Q: A tyrosine stands on a strand of the target, between a hydrophobic hollow and a patch of charged side chains. What protein is this, and what faces it?

A: The target is the ribosome maturation factor RimP from Desulfonatronum, faced by a 63-residue minibinder. All the structures and binding changes here come from computation, not experiment.

Q: Here is the target sequence: MPVVHGLGLDLWGLEYLPLGRKALIRIYIDAESGATIDQCAMVSRQLGPALEIDERLPGAFNLEVSSPGLERRFFKPEQLQGYLGRTVQAQLHEPLEGCKSYRGELSAVDGSTVTLVENGASVALDWDQIKKIHLVHAF

And here is the starting binder: GYEYEESYKMEVELIDGDTVVVEMSLGDEETVETSRIIIEKLYGPEYIKKIRVKRVRSRKRKQ

How does a round work?

A: Each round makes one or more swaps in the binder and compares the result with the parent, the best design so far.

Q: Could Y4F, E30D and L42I together strengthen binding?

A: No, they are predicted to weaken it. Without its hydroxyl, F4 loses the hydrogen bond to the target's E94, and the shorter D30 no longer reaches target P58. I42 keeps leucine's packing but drops a backbone bond to target V4. Any of these losses could contribute.

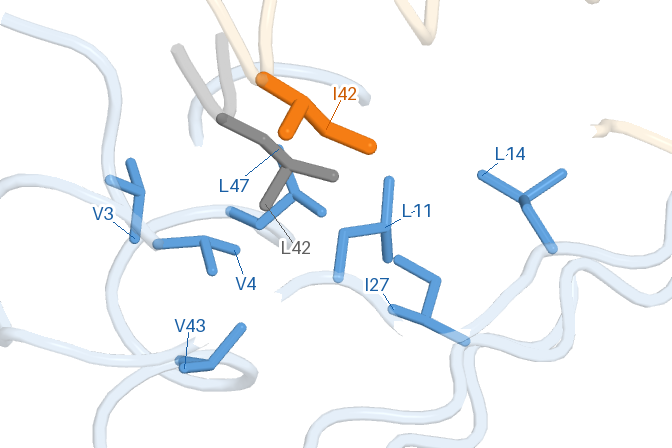
L42I near target V3, V4, L11 and L47, with the old side chain gray, the new one orange and target residues blue. In every panel, a dashed line is a polar contact in that particular model; the description keeps to bonds found in a majority of the models.

Q: What is the expected outcome of E5Y relative to the parent?

A: Much weaker predicted binding. A salt bridge to the target's K131 becomes a hydrogen bond, and the binder also loses contacts with target E94, P18 and P58. The bulky ring may shift the binder, though the contacts do not fully explain so large a drop.

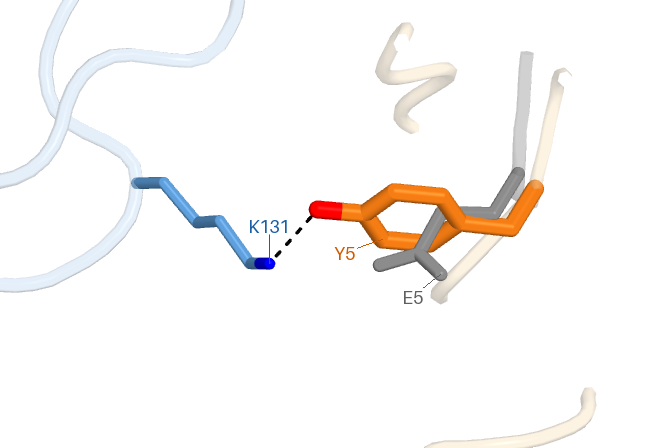
E5Y beside target K131.

Q: Should I expect V56F to leave binding intact, or change it?

A: Expect a change for the better. Valine, on the binder's third strand, packs against the target's H93 alone, while phenylalanine also reaches D128. The broader ring probably covers more of this surface. This design becomes the parent.

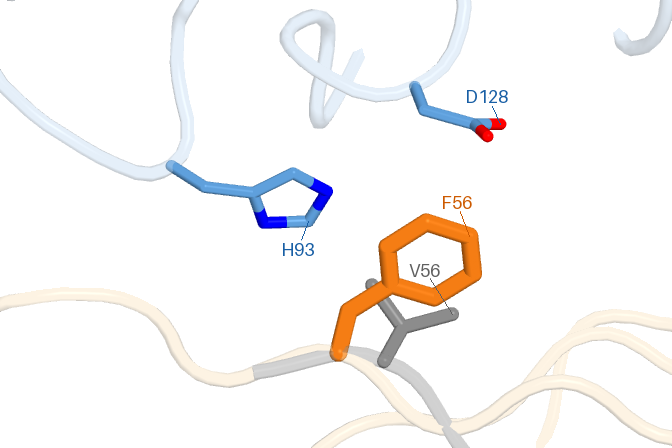
V56F beside target H93 and D128.

Q: I38F would impair recognition of the target. True?

A: True, according to the prediction. Position 38 points from the binder's helix into the hollow, where phenylalanine adds target L14 and I27 to isoleucine's I25 and L51. However, the binder's E30 and T34 lose target P58 and L57, suggesting that the ring pushes the helix out of place.

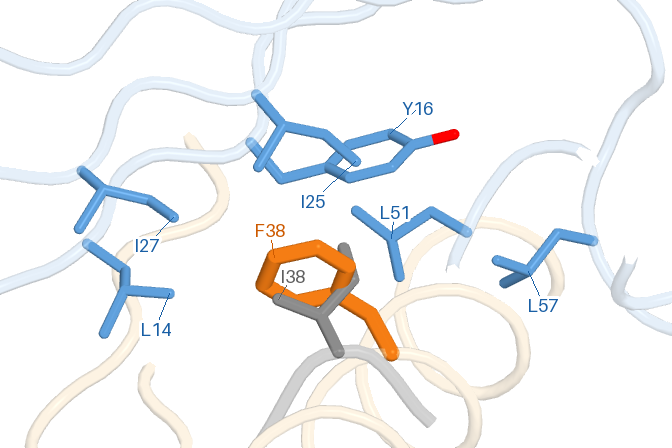
I38F among target L14, I25, I27 and L51.

Q: Could M24L, T31F and F56H boost binding?

A: No, the model has it falling. L24 packs more closely on the target's Y16, and F31 adds target A23. But H56 gives up target D128, and the binder's L26 leaves target P18. Losing the phenylalanine is a plausible cause, though the swaps are not separated.

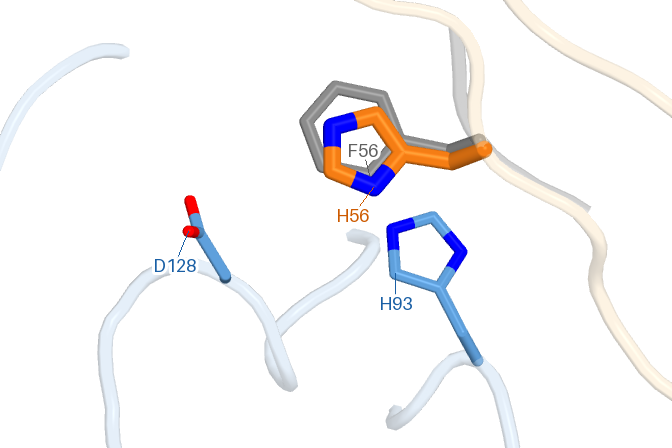
F56H beside target H93 and D128.

Q: How do K41L, Y43V and S58T compare with the parent?

A: Binding is predicted to improve. Lysine 41 makes a salt bridge with the target's D54, but lies near positive R56 and against nonpolar L47 and A50. Leucine keeps that nonpolar packing and adds L51, which plausibly suits the spot better. V43 only grazes target H5 and L11, where tyrosine packs. T58 keeps serine's hydrogen bond to target H93 and adds packing on K131. The credit cannot be divided, and all three swaps enter the parent.

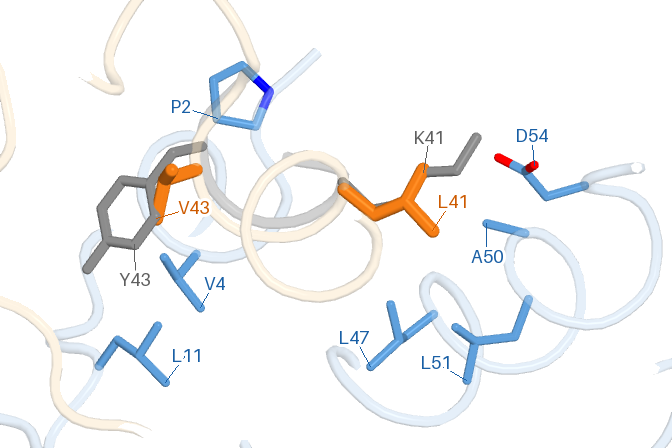
K41L and Y43V near target V4, L11, L47, A50 and L51.

Q: Do S35V, I37W and I38L leave binding intact, or change it?

A: They leave predicted binding about level, so the parent stays. V35 and L38 pack on the target's Y16, and W37 trades target L57 for L51 and a hydrogen bond to D54. Meanwhile the binder's T34 loses packing and its E40 loses a salt bridge to target R56. Gains and losses may cancel.

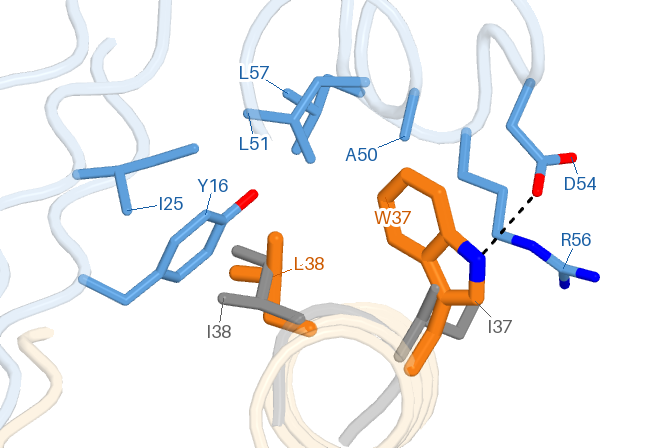
I37W and I38L near target Y16, I25, L51, D54 and R56.

Q: T19Q would impair recognition. True?

A: Not true; it is expected to hold steady. Threonine and glutamine make the same backbone hydrogen bond with the target's K76, so the side chain seems to matter little.

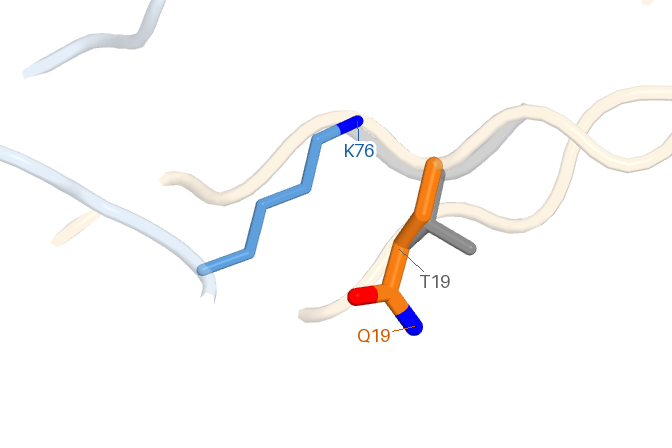
T19Q beside target K76.

Q: Could E5D, E23K and T31F tighten binding?

A: No, they are predicted to loosen it. The shorter D5 loses the salt bridge to the target's K131. K23 keeps the backbone pairing with target L14 and Y16, but replaces a salt bridge to R73 with a like-charge encounter. F31 packs on target Y16, as threonine does. The changes to charged residues are the likelier culprits.

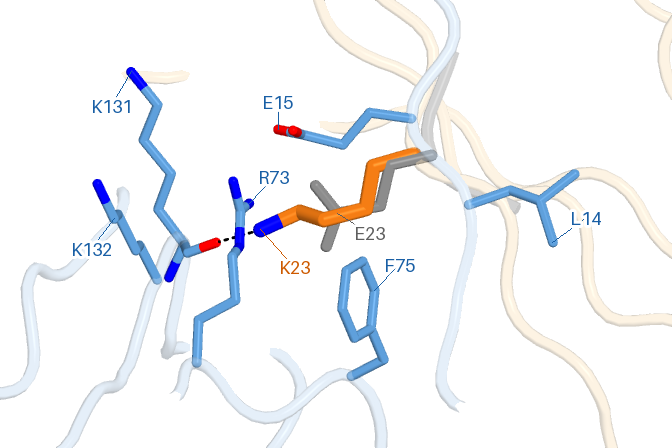
E23K near target E15, R73, F75 and K131.

Q: What is the outlook for I37R?

A: Comparable to the parent in the model. Arginine keeps isoleucine's packing on the target's R56 and L57 and gains a salt bridge to D54. It also brings positive charge close to that R56, which may offset the gain.

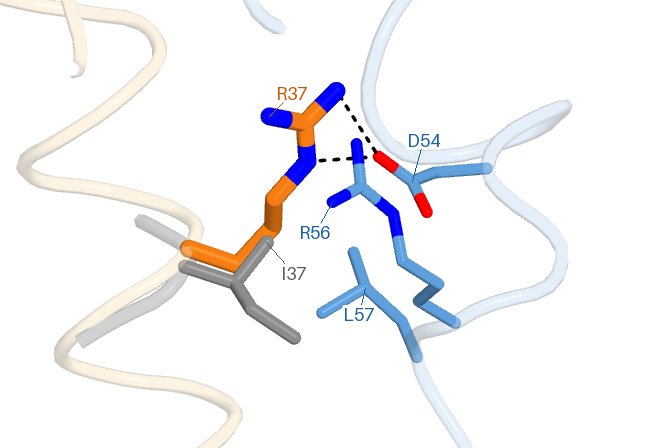
I37R beside target D54, R56 and L57.

Q: Should I expect R59L to preserve binding or alter it?

A: Expect it to be preserved. Leucine loses arginine's salt bridge to the target's E94 and its packing on E94 and P95. The backbone bonds with target H93 and K100 survive, and may be what matters here.

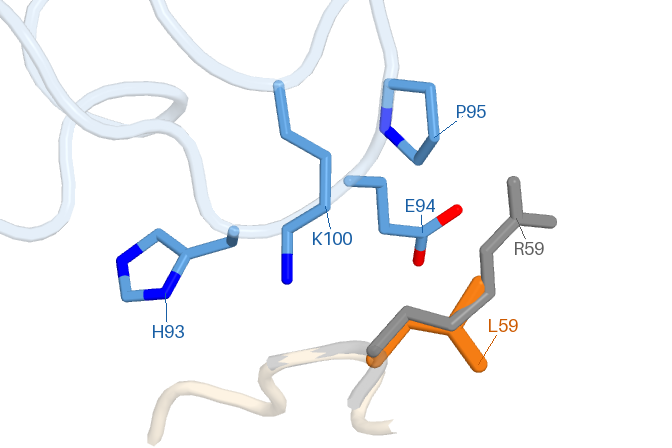
R59L near target H93, E94, P95 and K100.

Q: S35A would harm recognition. True?

A: Not true; predicted recognition hardly moves. Serine and alanine both just brush the target's Y16, so the hydroxyl appears dispensable.

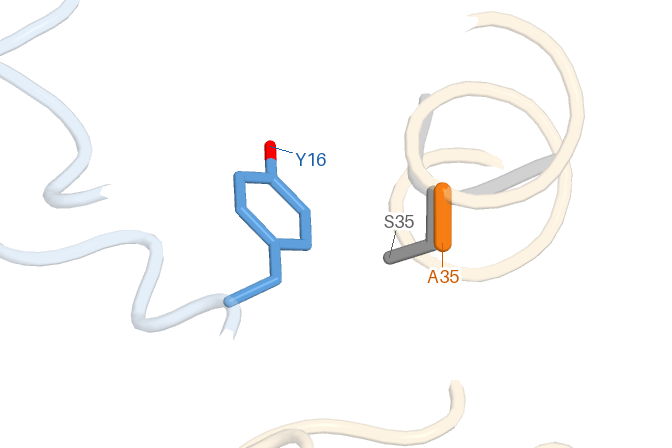
S35A beside target Y16.

Q: Could S25N boost binding?

A: No, it is predicted to stay level. In this binder loop, serine skims the target's Y16, L17 and P18, while asparagine settles against L17. That small rearrangement seems to bring no advantage.

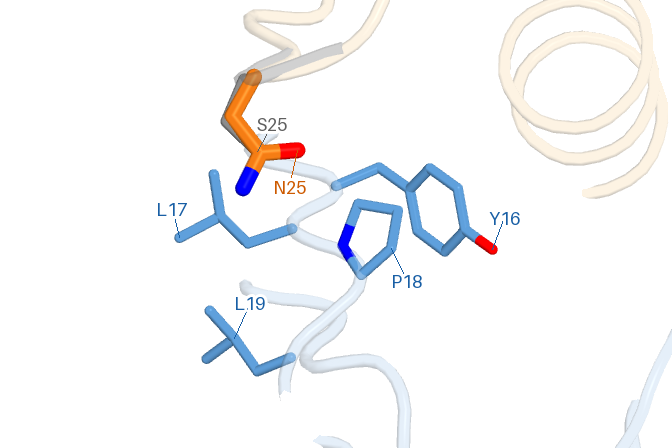
S25N near target Y16, L17 and P18.

Q: Where does E23L stand relative to the parent?

A: About equal in predicted binding. Leucine gives up the salt bridge to the target's R73, but also removes a negative charge beside target E15 and packs there instead, perhaps an even trade. The backbone pairing and packing on target F75 persist. The binder's E5 also loses its bridge to target K131, with no evident net cost.

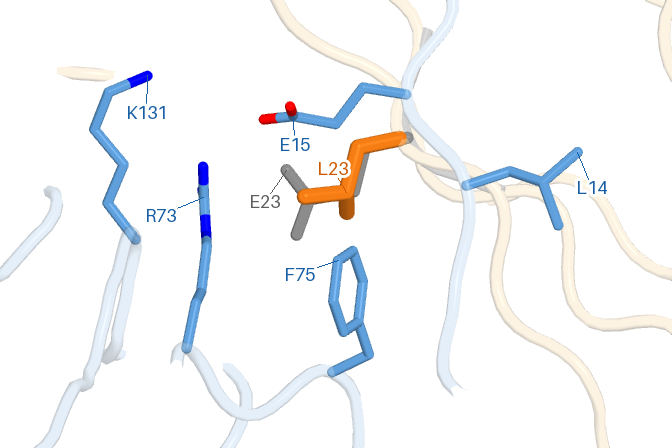
E23L near target E15, R73 and F75.

Q: Does T34I leave binding intact, or change it?

A: It stays intact in the prediction. Isoleucine keeps threonine's packing on the target's Y16, L57 and F61 and adds P58. The contacts do not explain why that extra packing brings no gain.

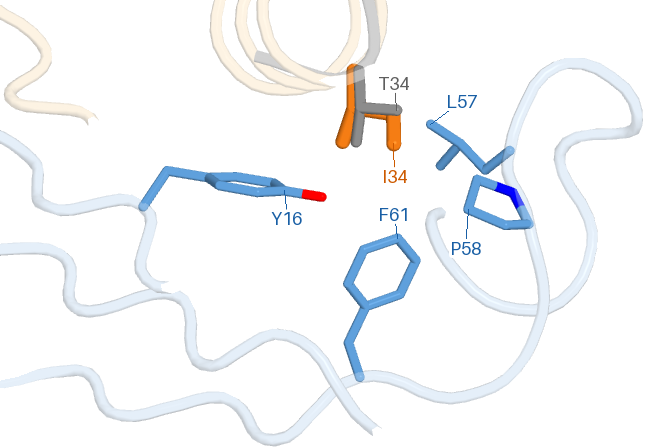
T34I among target Y16, L57, P58 and F61.

Q: E29K would impair recognition. True?

A: Not true; no real change is predicted. Neither side chain makes a lasting contact with the target from this helix position, which probably explains why reversing the charge is tolerated.

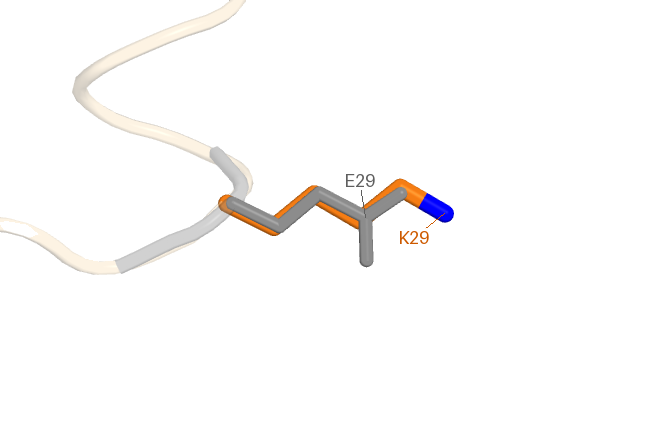
E29K, with no target residue close enough to be drawn.

Q: Could S7P, E23L and F56L improve binding?

A: No, weaker binding is predicted. P7 loses serine's light touch on the target's H93, and L56 only grazes H93 and misses D128. The binder's T58 and R59 lose their hydrogen bonds to that histidine too. Since E23L alone is neutral, suspicion falls on the smaller side chain at 56 and on proline, which fits poorly in a strand.

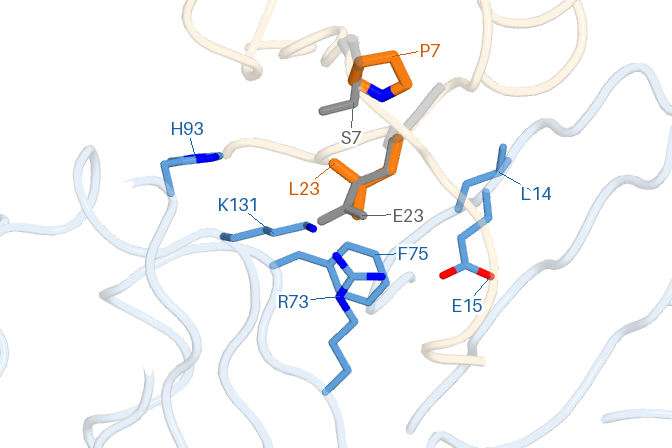
E23L and S7P near target E15, R73, F75 and H93.

Q: What is the expected outcome of K60V?

A: Predicted binding is much like the parent's. This loop lysine only brushes the target's K100, and valine makes no stable contact, so little seems to be at stake. The bridge from binder E5 to target K131 again disappears without a clear penalty.

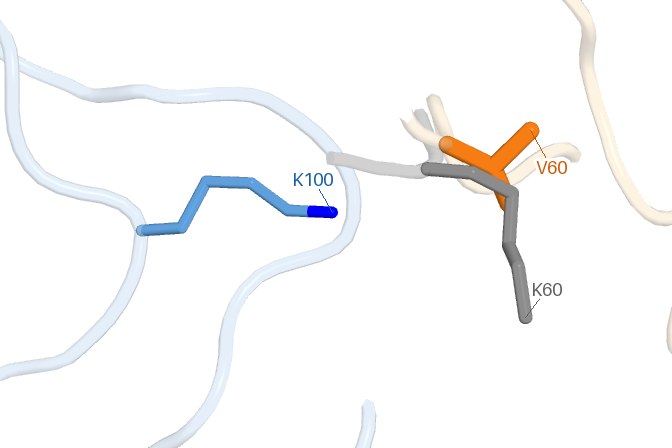
K60V near target K100.

Q: Should I expect V22F, S35F and L41I to leave binding intact, or change it?

A: Expect a large change for the worse. F22 packs on the target's L14, as valine does, F35 presses on Y16, and I41 exchanges L47 for D54. Elsewhere, the binder loses packing on target F61 and F75 and a backbone bond to V4. The added rings may crowd the interface, or isoleucine's branching may fit poorly; this round cannot distinguish them.

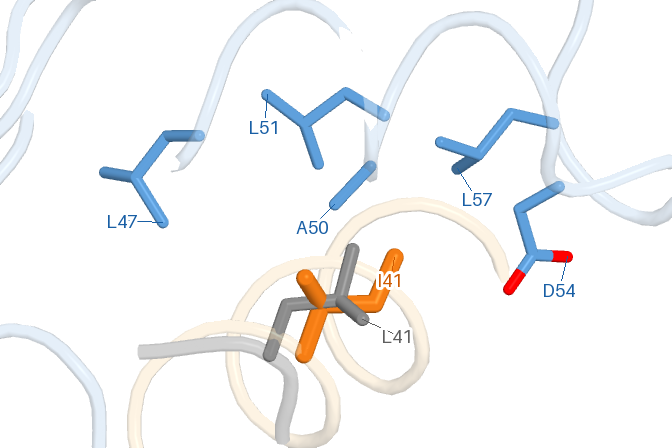
L41I near target L47, A50, L51 and D54.

Q: Which design comes out best?

A: The one carrying V56F, K41L, Y43V and S58T. It is predicted to bind better than the start, with a confidently modelled interface.

Its sequence is: GYEYEESYKMEVELIDGDTVVVEMSLGDEETVETSRIIIELLVGPEYIKKIRVKRFRTRKRKQ

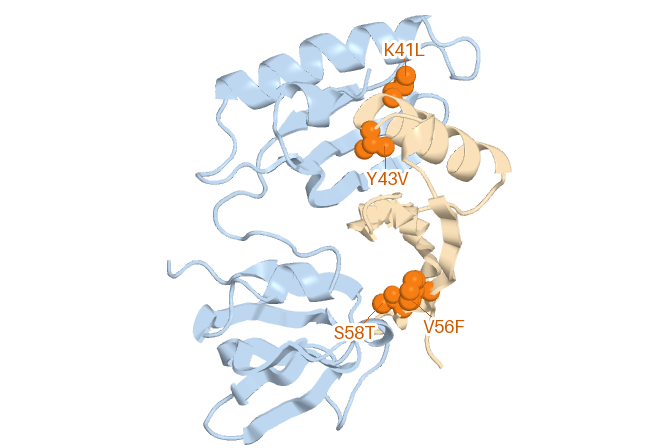
The final complex, with the target pale blue, the binder pale orange and the side chains that differ from the start as orange spheres.

Q: What does this target want from a binder?

A: The predictions favor a strand paired with the target's L14 and Y16 through the backbone of binder positions 21 and 23. Beside it, they favor a helix presenting aliphatic side chains, I38, L41 and L42, to the hydrophobic surface around target I25, L47 and L51. At the target's H93, they favor phenylalanine at binder position 56, a hydroxyl-bearing residue at 58 and a backbone bond from 59. Support for L41 and T58, as for V43, comes only from their joint swap.

Binder positions 19, 25, 29, 34, 35, 37, 59 and 60 each tolerate a single swap without predicted gain, and extra salt bridges or contacts do not reliably help. The predictions argue against tyrosine in place of E5 and phenylalanine at 38. Less certainly, because the swaps come in groups, they discourage lysine at 23 facing target R73, proline at 7, a smaller residue at 56, and added rings at both 22 and 35.